# Reviewing a minibinder against an SsuA/THI5-like domain-containing protein

The target was an SsuA/THI5-like domain-containing protein from leotiomyceta. Its site consisted of several β-strands bordered by helices and loops.

Target sequence: MVSNKKRLYVALYPSGVTNNEERSEVPGVRYHVKNSPFTGWVYEEVPLANVRSTVNLLVRVLIAKVEDEKRLVEIFRNISVVQNDPEWRCRTWLANALDAIKVDGKAVGTSELDWSKIEKVAREYVATKVASGRYERGVDLKLPKPTWDMLAEKEIVP

Starting minibinder, 65 residues: QEEPDEGLSPDEREHQEFGRALRRAAREGEMGYIFGAMVLSHKAMMRQFSPEAAEEWRRRNPDDQ

Co-folded model of the target and the binder:
Amino acid sequence: MVSNKKRLYVALYPSGVTNNEERSEVPGVRYHVKNSPFTGWVYEEVPLANVRSTVNLLVRVLIAKVEDEKRLVEIFRNISVVQNDPEWRCRTWLANALDAIKVDGKAVGTSELDWSKIEKVAREYVATKVASGRYERGVDLKLPKPTWDMLAEKEIVP
Amino acid sequence: QEEPDEGLSPDEREHQEFGRALRRAAREGEMGYIFGAMVLSHKAMMRQFSPEAAEEWRRRNPDDQ
Repeated sequence: MVSNKKRLYVALYPSGVTNNEERSEVPGVRYHVKNSPFTGWVYEEVPLANVRSTVNLLVRVLIAKVEDEKRLVEIFRNISVVQNDPEWRCRTWLANALDAIKVDGKAVGTSELDWSKIEKVAREYVATKVASGRYERGVDLKLPKPTWDMLAEKEIVP
Repeated sequence: QEEPDEGLSPDEREHQEFGRALRRAAREGEMGYIFGAMVLSHKAMMRQFSPEAAEEWRRRNPDDQ
């Protein structure tokens, strides 16, 4: 039987598109901040019907084994969401969340939490997949998206 | 016969929209991407390690064009 411990991933999307929902037996939640001209930055928790077939997802990067999901979610909910700061962005929220997880010490087990390293891996992975045609018109965008495992240092979905 | 607007199916329109967004993100460099966190079932992700698991998943989630 495979482990039931959940995993934490960093996910990348192109800006300016909406996500599609699809029915699935694959449970998951996305945690992020979204900018709106009417509300500024807003923290959201989005239940995911099928994280592997979301059309707009570019890549996932596995960064941690989750030891205490409720604790992890509480950390996300308590990260400050800053308004009216031109240097503050979604990646700022995520970097701050990873630092809070590191300081907390109990929400995850085996992990890579260095934002600088994660960001570089994720951006390079997208660039590689773009260059190889992974997102071209002939490819079914609802199939599982490229996934890199930073803990095992290998690709687990191509 | 396609519809007068764009003449695209919903899937074709979605793909075209995605292609435009990706090209824009590439032009914007570091600013063109959105980062988020996902917490996912490990069991579900393990299905992606084998073609048999992926095919079985597709059978249970039929296309609904």

Binder residues 33–41 formed a strand that paired with the target backbone along R7–Y13 and P27–Y31. The binder's first helix lay against target P14, L58 and Y135, and its second against R7 and Y9. All structures and effects on binding described here were computed rather than measured. Each step edited the best design so far, called the parent sequence.

## Step 1: A37→V, M38→E and H42→G

These edits left predicted affinity about level and were not kept. In the binder's strand, V37 reached target W93 and L94, while E38 traded packing on target Y13 and L57 for salt bridges with R30 and R60. In the second helix, G42 lost the hydrogen bond to target R7. Gains and losses may have cancelled.

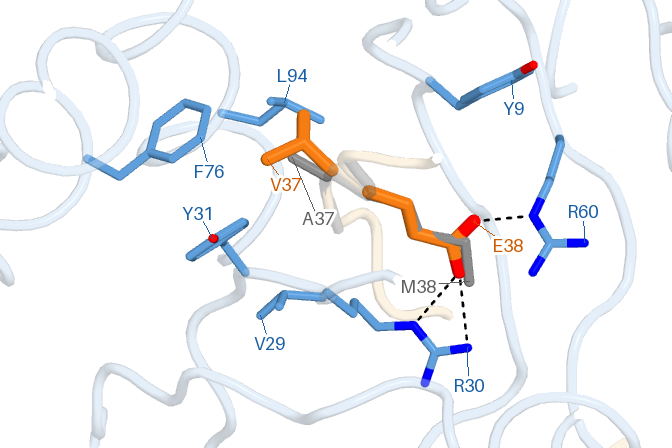
M38→E and A37→V near target R30, R60, F76 and L94, with old side chains gray, new ones orange and target residues blue. In every panel, a dashed line is a polar contact in that particular model; a bond that most other predictions lack is treated as absent in the text.

## Step 2: F35→K and S41→W

Predicted affinity fell sharply, and both strand edits were dropped. Binder F35 had nestled among target L12, R91, W115, E119 and R123, and binder S41 had bonded to target P27's backbone. The variant could not be placed reliably. A partly buried charge near arginines, a bulky tryptophan, or both could have been responsible.

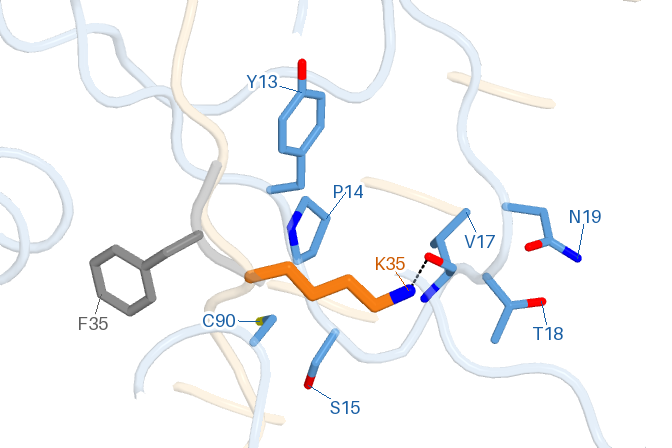
F35→K, shown with target Y13, P14, S15 and C90.

## Step 3: I34→D

This variant was predicted to bind more tightly and became the parent sequence. Aspartate preserved the strand's backbone bond to target Y13 and its contacts with S15 and C90, and added a hydrogen bond to S15. A small hydrogen-bond acceptor probably suited this polar loop edge better than isoleucine.

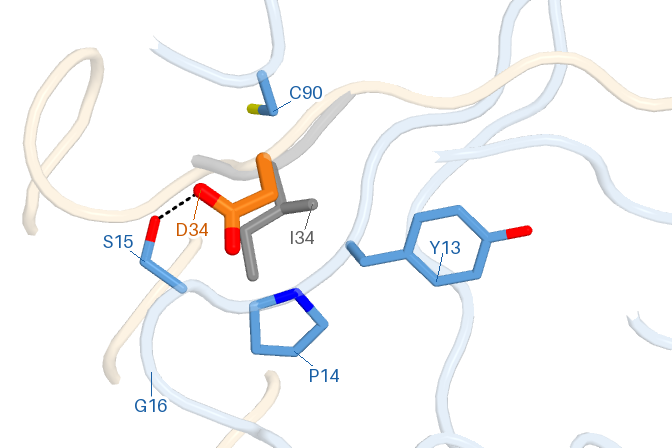
I34→D beside target Y13, S15 and C90.

## Step 4: H15→S and K43→R

The pair was predicted to impair binding severely and was discarded. H15, in the first helix, had rested on target L141, whereas K43, in the second, only grazed target N4. No dependable binding arrangement emerged, and those modest contacts did not explain so large a loss.

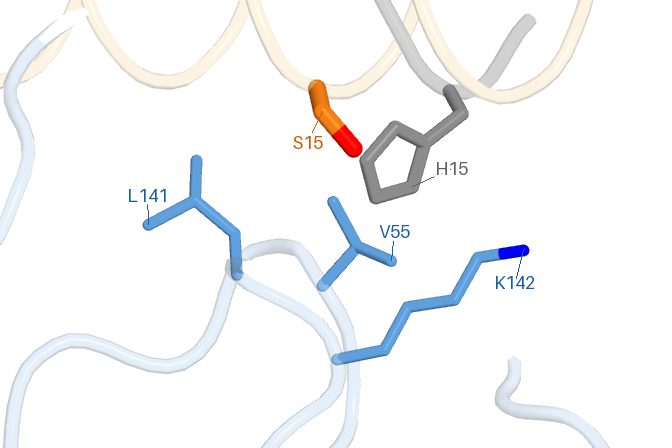
H15→S with target V55, L141 and K142.

## Step 5: G19→R, G36→H and F49→M

Predicted affinity rose, and all three edits were carried forward. H36 retained the strand's backbone bond to target A11 and placed a ring against Y13, R30, H32 and C90, plausibly filling space that glycine left empty. First-helix R19 gained contact with target E136 and the like-charged R137, while loop residue M49 loosened its hold on target I156. No edit could be credited alone.

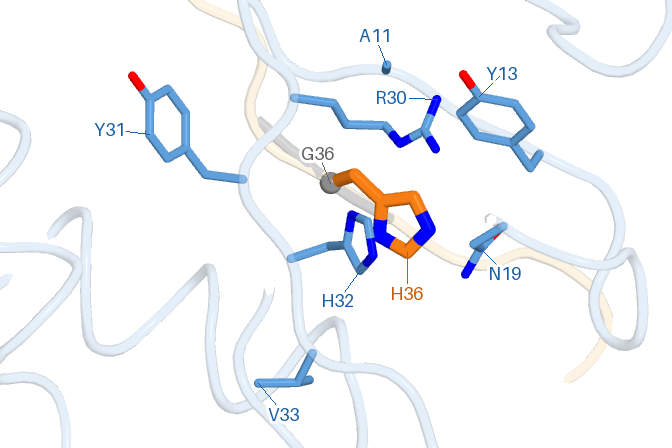
G36→H among target A11, Y13, R30 and H32.

## Step 6: F35→W, V39→A and L40→K

Together these strand edits were predicted to destabilize the complex, so the parent sequence stood. W35 reached additional target residues, C90, L94 and A122, but A39 lost target K6 and Y31, and K40 lost target V26 and R60. Thinner packing at 39 and 40, or crowding at 35, may have been the cost.

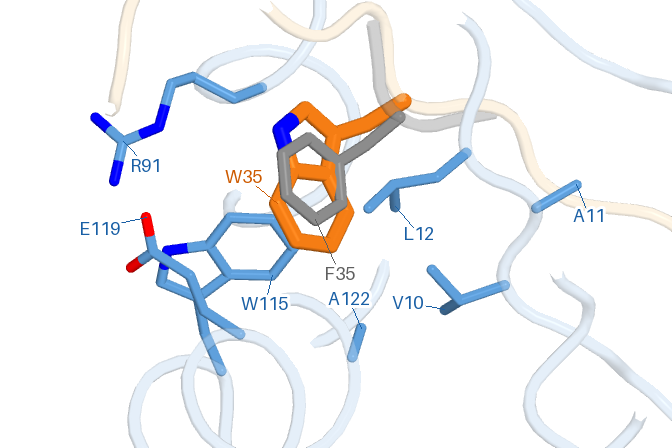
F35→W among target L12, R91, W115 and A122.

## Step 7: M31→Y, A37→F and D63→E

Predicted binding was essentially unchanged, and none was retained. Strand residue F37 extended beyond target F76 into a hydrophobic cluster including L8, W93 and L94. In the binder's loops, Y31 stayed on target R89 and E63 gained a salt bridge with target K65. The added contacts brought no evident net benefit.

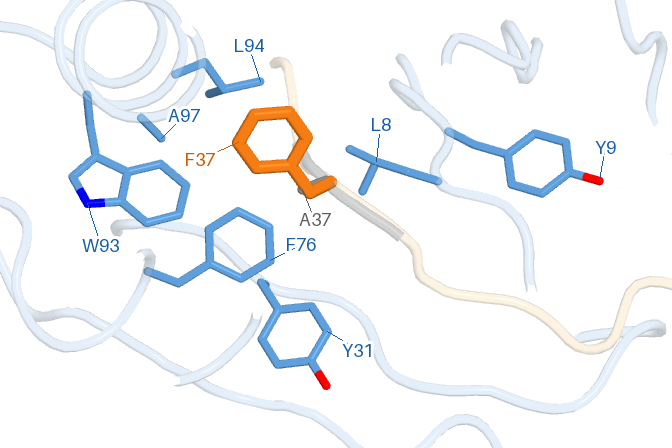
A37→F among target L8, F76, W93 and L94.

## Step 8: Q16→R, E28→N and M38→H

This variant was predicted to bind about as tightly as the parent sequence, which stayed. The first-helix edits removed only glancing contacts with target R137 and S15. H38 preserved most of methionine's packing and hydrogen-bonded to target Y13 and R60, suggesting that this strand position could accommodate polar groups.

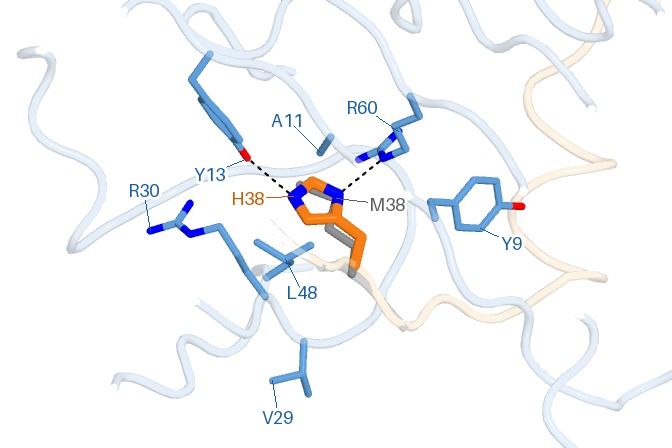
M38→H near target Y13, R30, L48 and R60.

## Step 9: Y33→F

Predicted affinity held steady, and the edit was not adopted. Either ring, at the start of the binder's strand, lay against target L58 and V126, so the hydroxyl appeared dispensable.

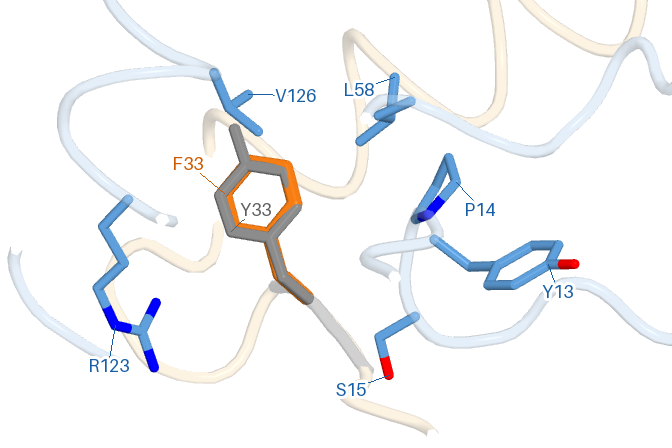
Y33→F beside target L58 and V126.

## Step 10: F35→Y, H36→Y and D64→L

The combination made little difference to predicted binding and was set aside. Y35 remained against target L12 and W115 but lost R123. Y36 still covered target Y13, R30 and H32, exchanging contact with C90 for a hydrogen bond to N19. In the binder's tail, L64 gave up a salt bridge to target R7. Both strand positions seemed to accept another single aromatic ring.

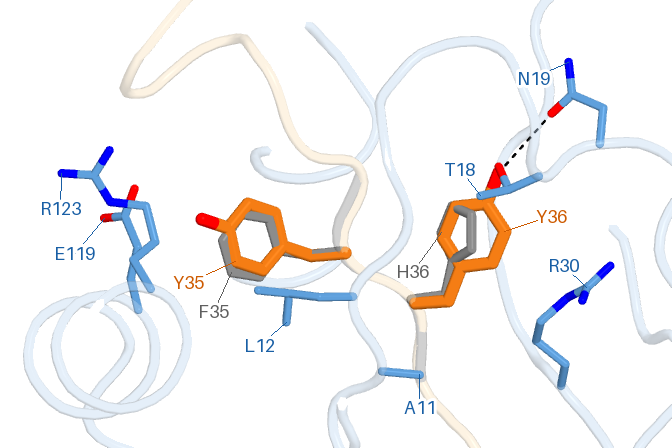
H36→Y and F35→Y with target L12, N19, R30 and E119.

## Step 11: D64→E

No clear change in predicted affinity followed, and aspartate stayed. The longer glutamate maintained the salt bridge to target R7, added one to K65 and touched S3. Ion pairs at a chain end may add little because they compete with water and restrict motion.

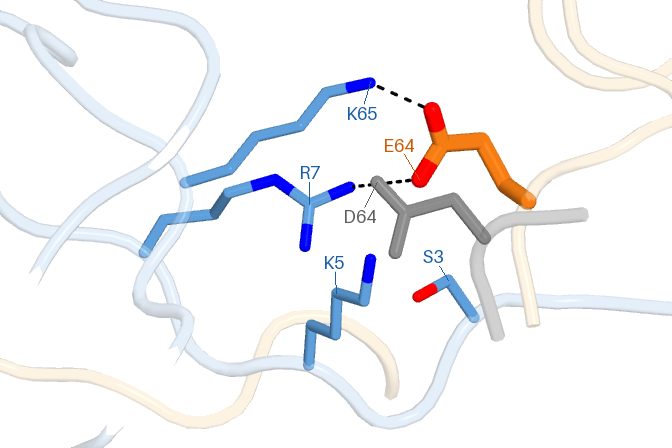
D64→E near target S3, R7 and K65.

## Step 12: R19→L, L22→I and S41→A

These edits were predicted neither to stabilize nor to destabilize the complex appreciably, and were left out. In the first helix, L19 kept target E136 but lost R137, while I22 added target V130 to L58 and Y135. A41 preserved the bond to target P27, which used only backbone atoms.

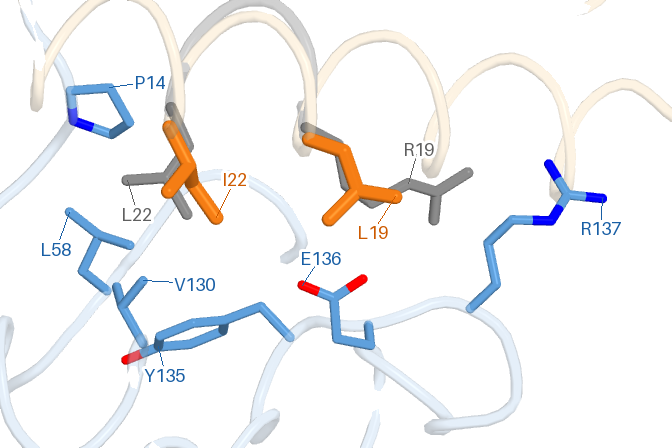
L22→I and R19→L facing target L58, V130, Y135 and E136.

## Step 13: F35→K and L40→W

Predicted affinity decreased, and the pair was rejected. K35 held on to target L12 and W115 but lost V10, R91, E119 and R123. W40 stayed on target Y9 and shifted from V26 and R60 to L48 and V51. Both variants containing K35 fared poorly, suggesting that lysine replaced the ring badly, although neither isolated it.

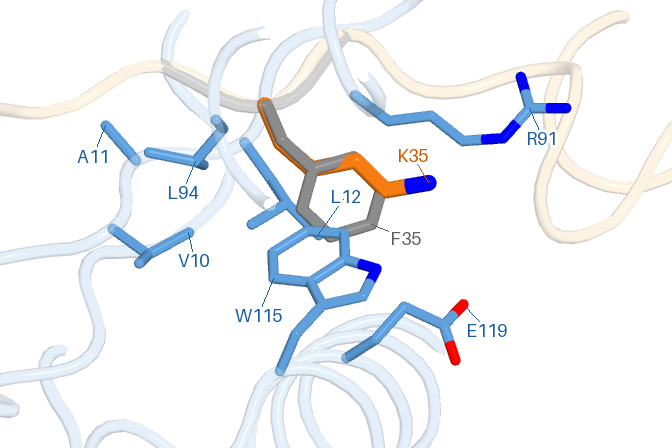
F35→K among target V10, L12, R91 and W115.

## Step 14: L22→Y and A25→R

With these first-helix edits the design was predicted to bind more weakly, and neither was kept. Y22 left target L58 and Y135 for V130, and R25 exchanged packing on target P14 for a hydrogen bond to S15's backbone. Binder F18 also lost target V55 and N56, as though the larger side chains had displaced the helix.

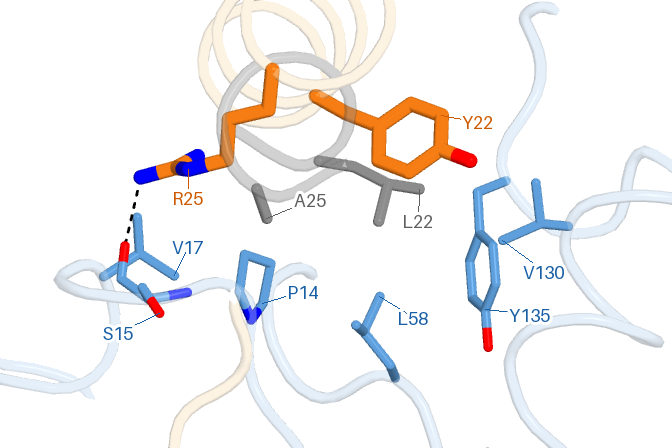
L22→Y and A25→R with target P14, S15, L58, V130 and Y135.

## Step 15: R19→Y

Predicted affinity barely moved, so arginine remained. Tyrosine lay against target R137 and L141 instead of E136 and R137. Together with the leucine variant, this suggested that binder position 19 did not need a positive charge.

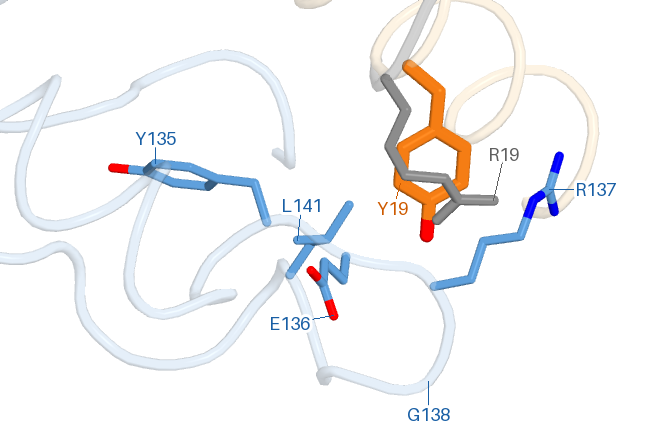
R19→Y beside target E136, R137 and L141.

## Step 16: A26→Q and H42→A

Predicted affinity increased greatly, and both edits were kept. Q26, in the first helix, newly brushed target V130, while A42 replaced histidine's packing on target R7 with light contacts along N4–R7. These local changes did not explain the gain. Farther away, the binder's third helix gained contacts: E56 with target K154, W57 with target L62, and R60 with target A152. Alanine favors helices, unlike the glycine in step 1, and may have helped this end of the binder settle, but neither edit was tested alone.

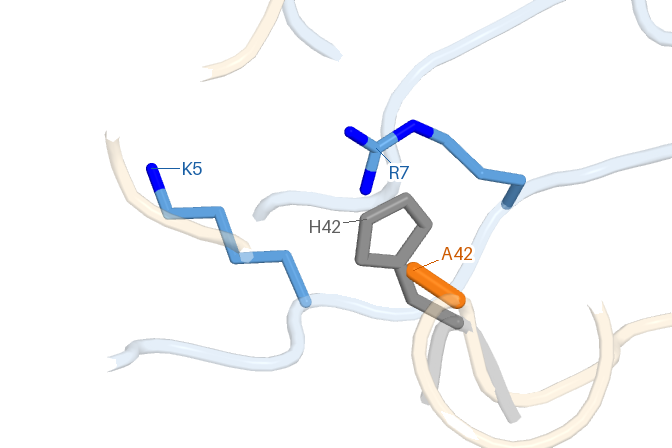
H42→A near target K5 and R7.

## The design carrying G19→R, A26→Q, I34→D, G36→H, H42→A and F49→M

The step 16 variant ranked best overall and was predicted to bind far more tightly than the start.

Final sequence: QEEPDEGLSPDEREHQEFRRALRRAQREGEMGYDFHAMVLSAKAMMRQMSPEAAEEWRRRNPDDQ

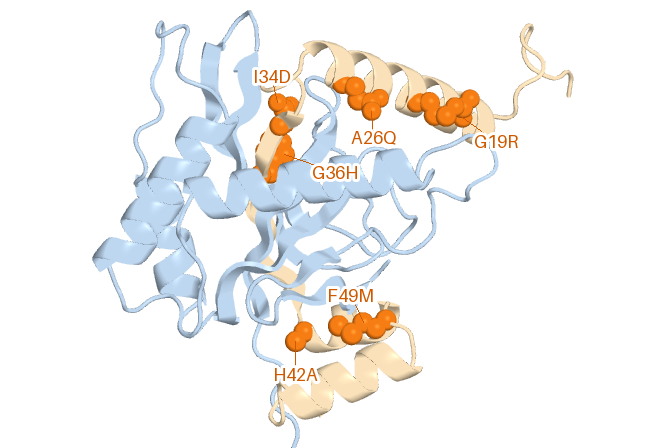
The whole final complex, with the target pale blue, the binder pale orange and side chains that differ from the start as orange spheres.

## What the predictions favored

The predictions favored a binder strand paired with the target backbone on both sides. Along it, they supported aspartate at 34 beside target S15, the only improvement traced to a single edit. Phenylalanine or tyrosine suited 33 and 35, histidine or tyrosine suited 36, and the best design retained aliphatic V39 and L40. Positions 37 and 38 tolerated larger and more polar side chains, respectively.

On the first helix, the favored face placed F18, an aliphatic residue at 22 and a small one at 25 against the target's P14, L58 and Y135 patch, with binder H15 on target L141. Binder Q26 and A42 were favored as a pair.

The changes to avoid, each seen only in combination, were lysine at 35, bulky residues at 22 and 25, H15→S with K43→R, and tryptophan at 35 with reduced packing at 39 and 40. Tryptophan at 40 or 41 also remained suspect. Extra salt bridges from the binder's tail offered no clear increase in predicted affinity.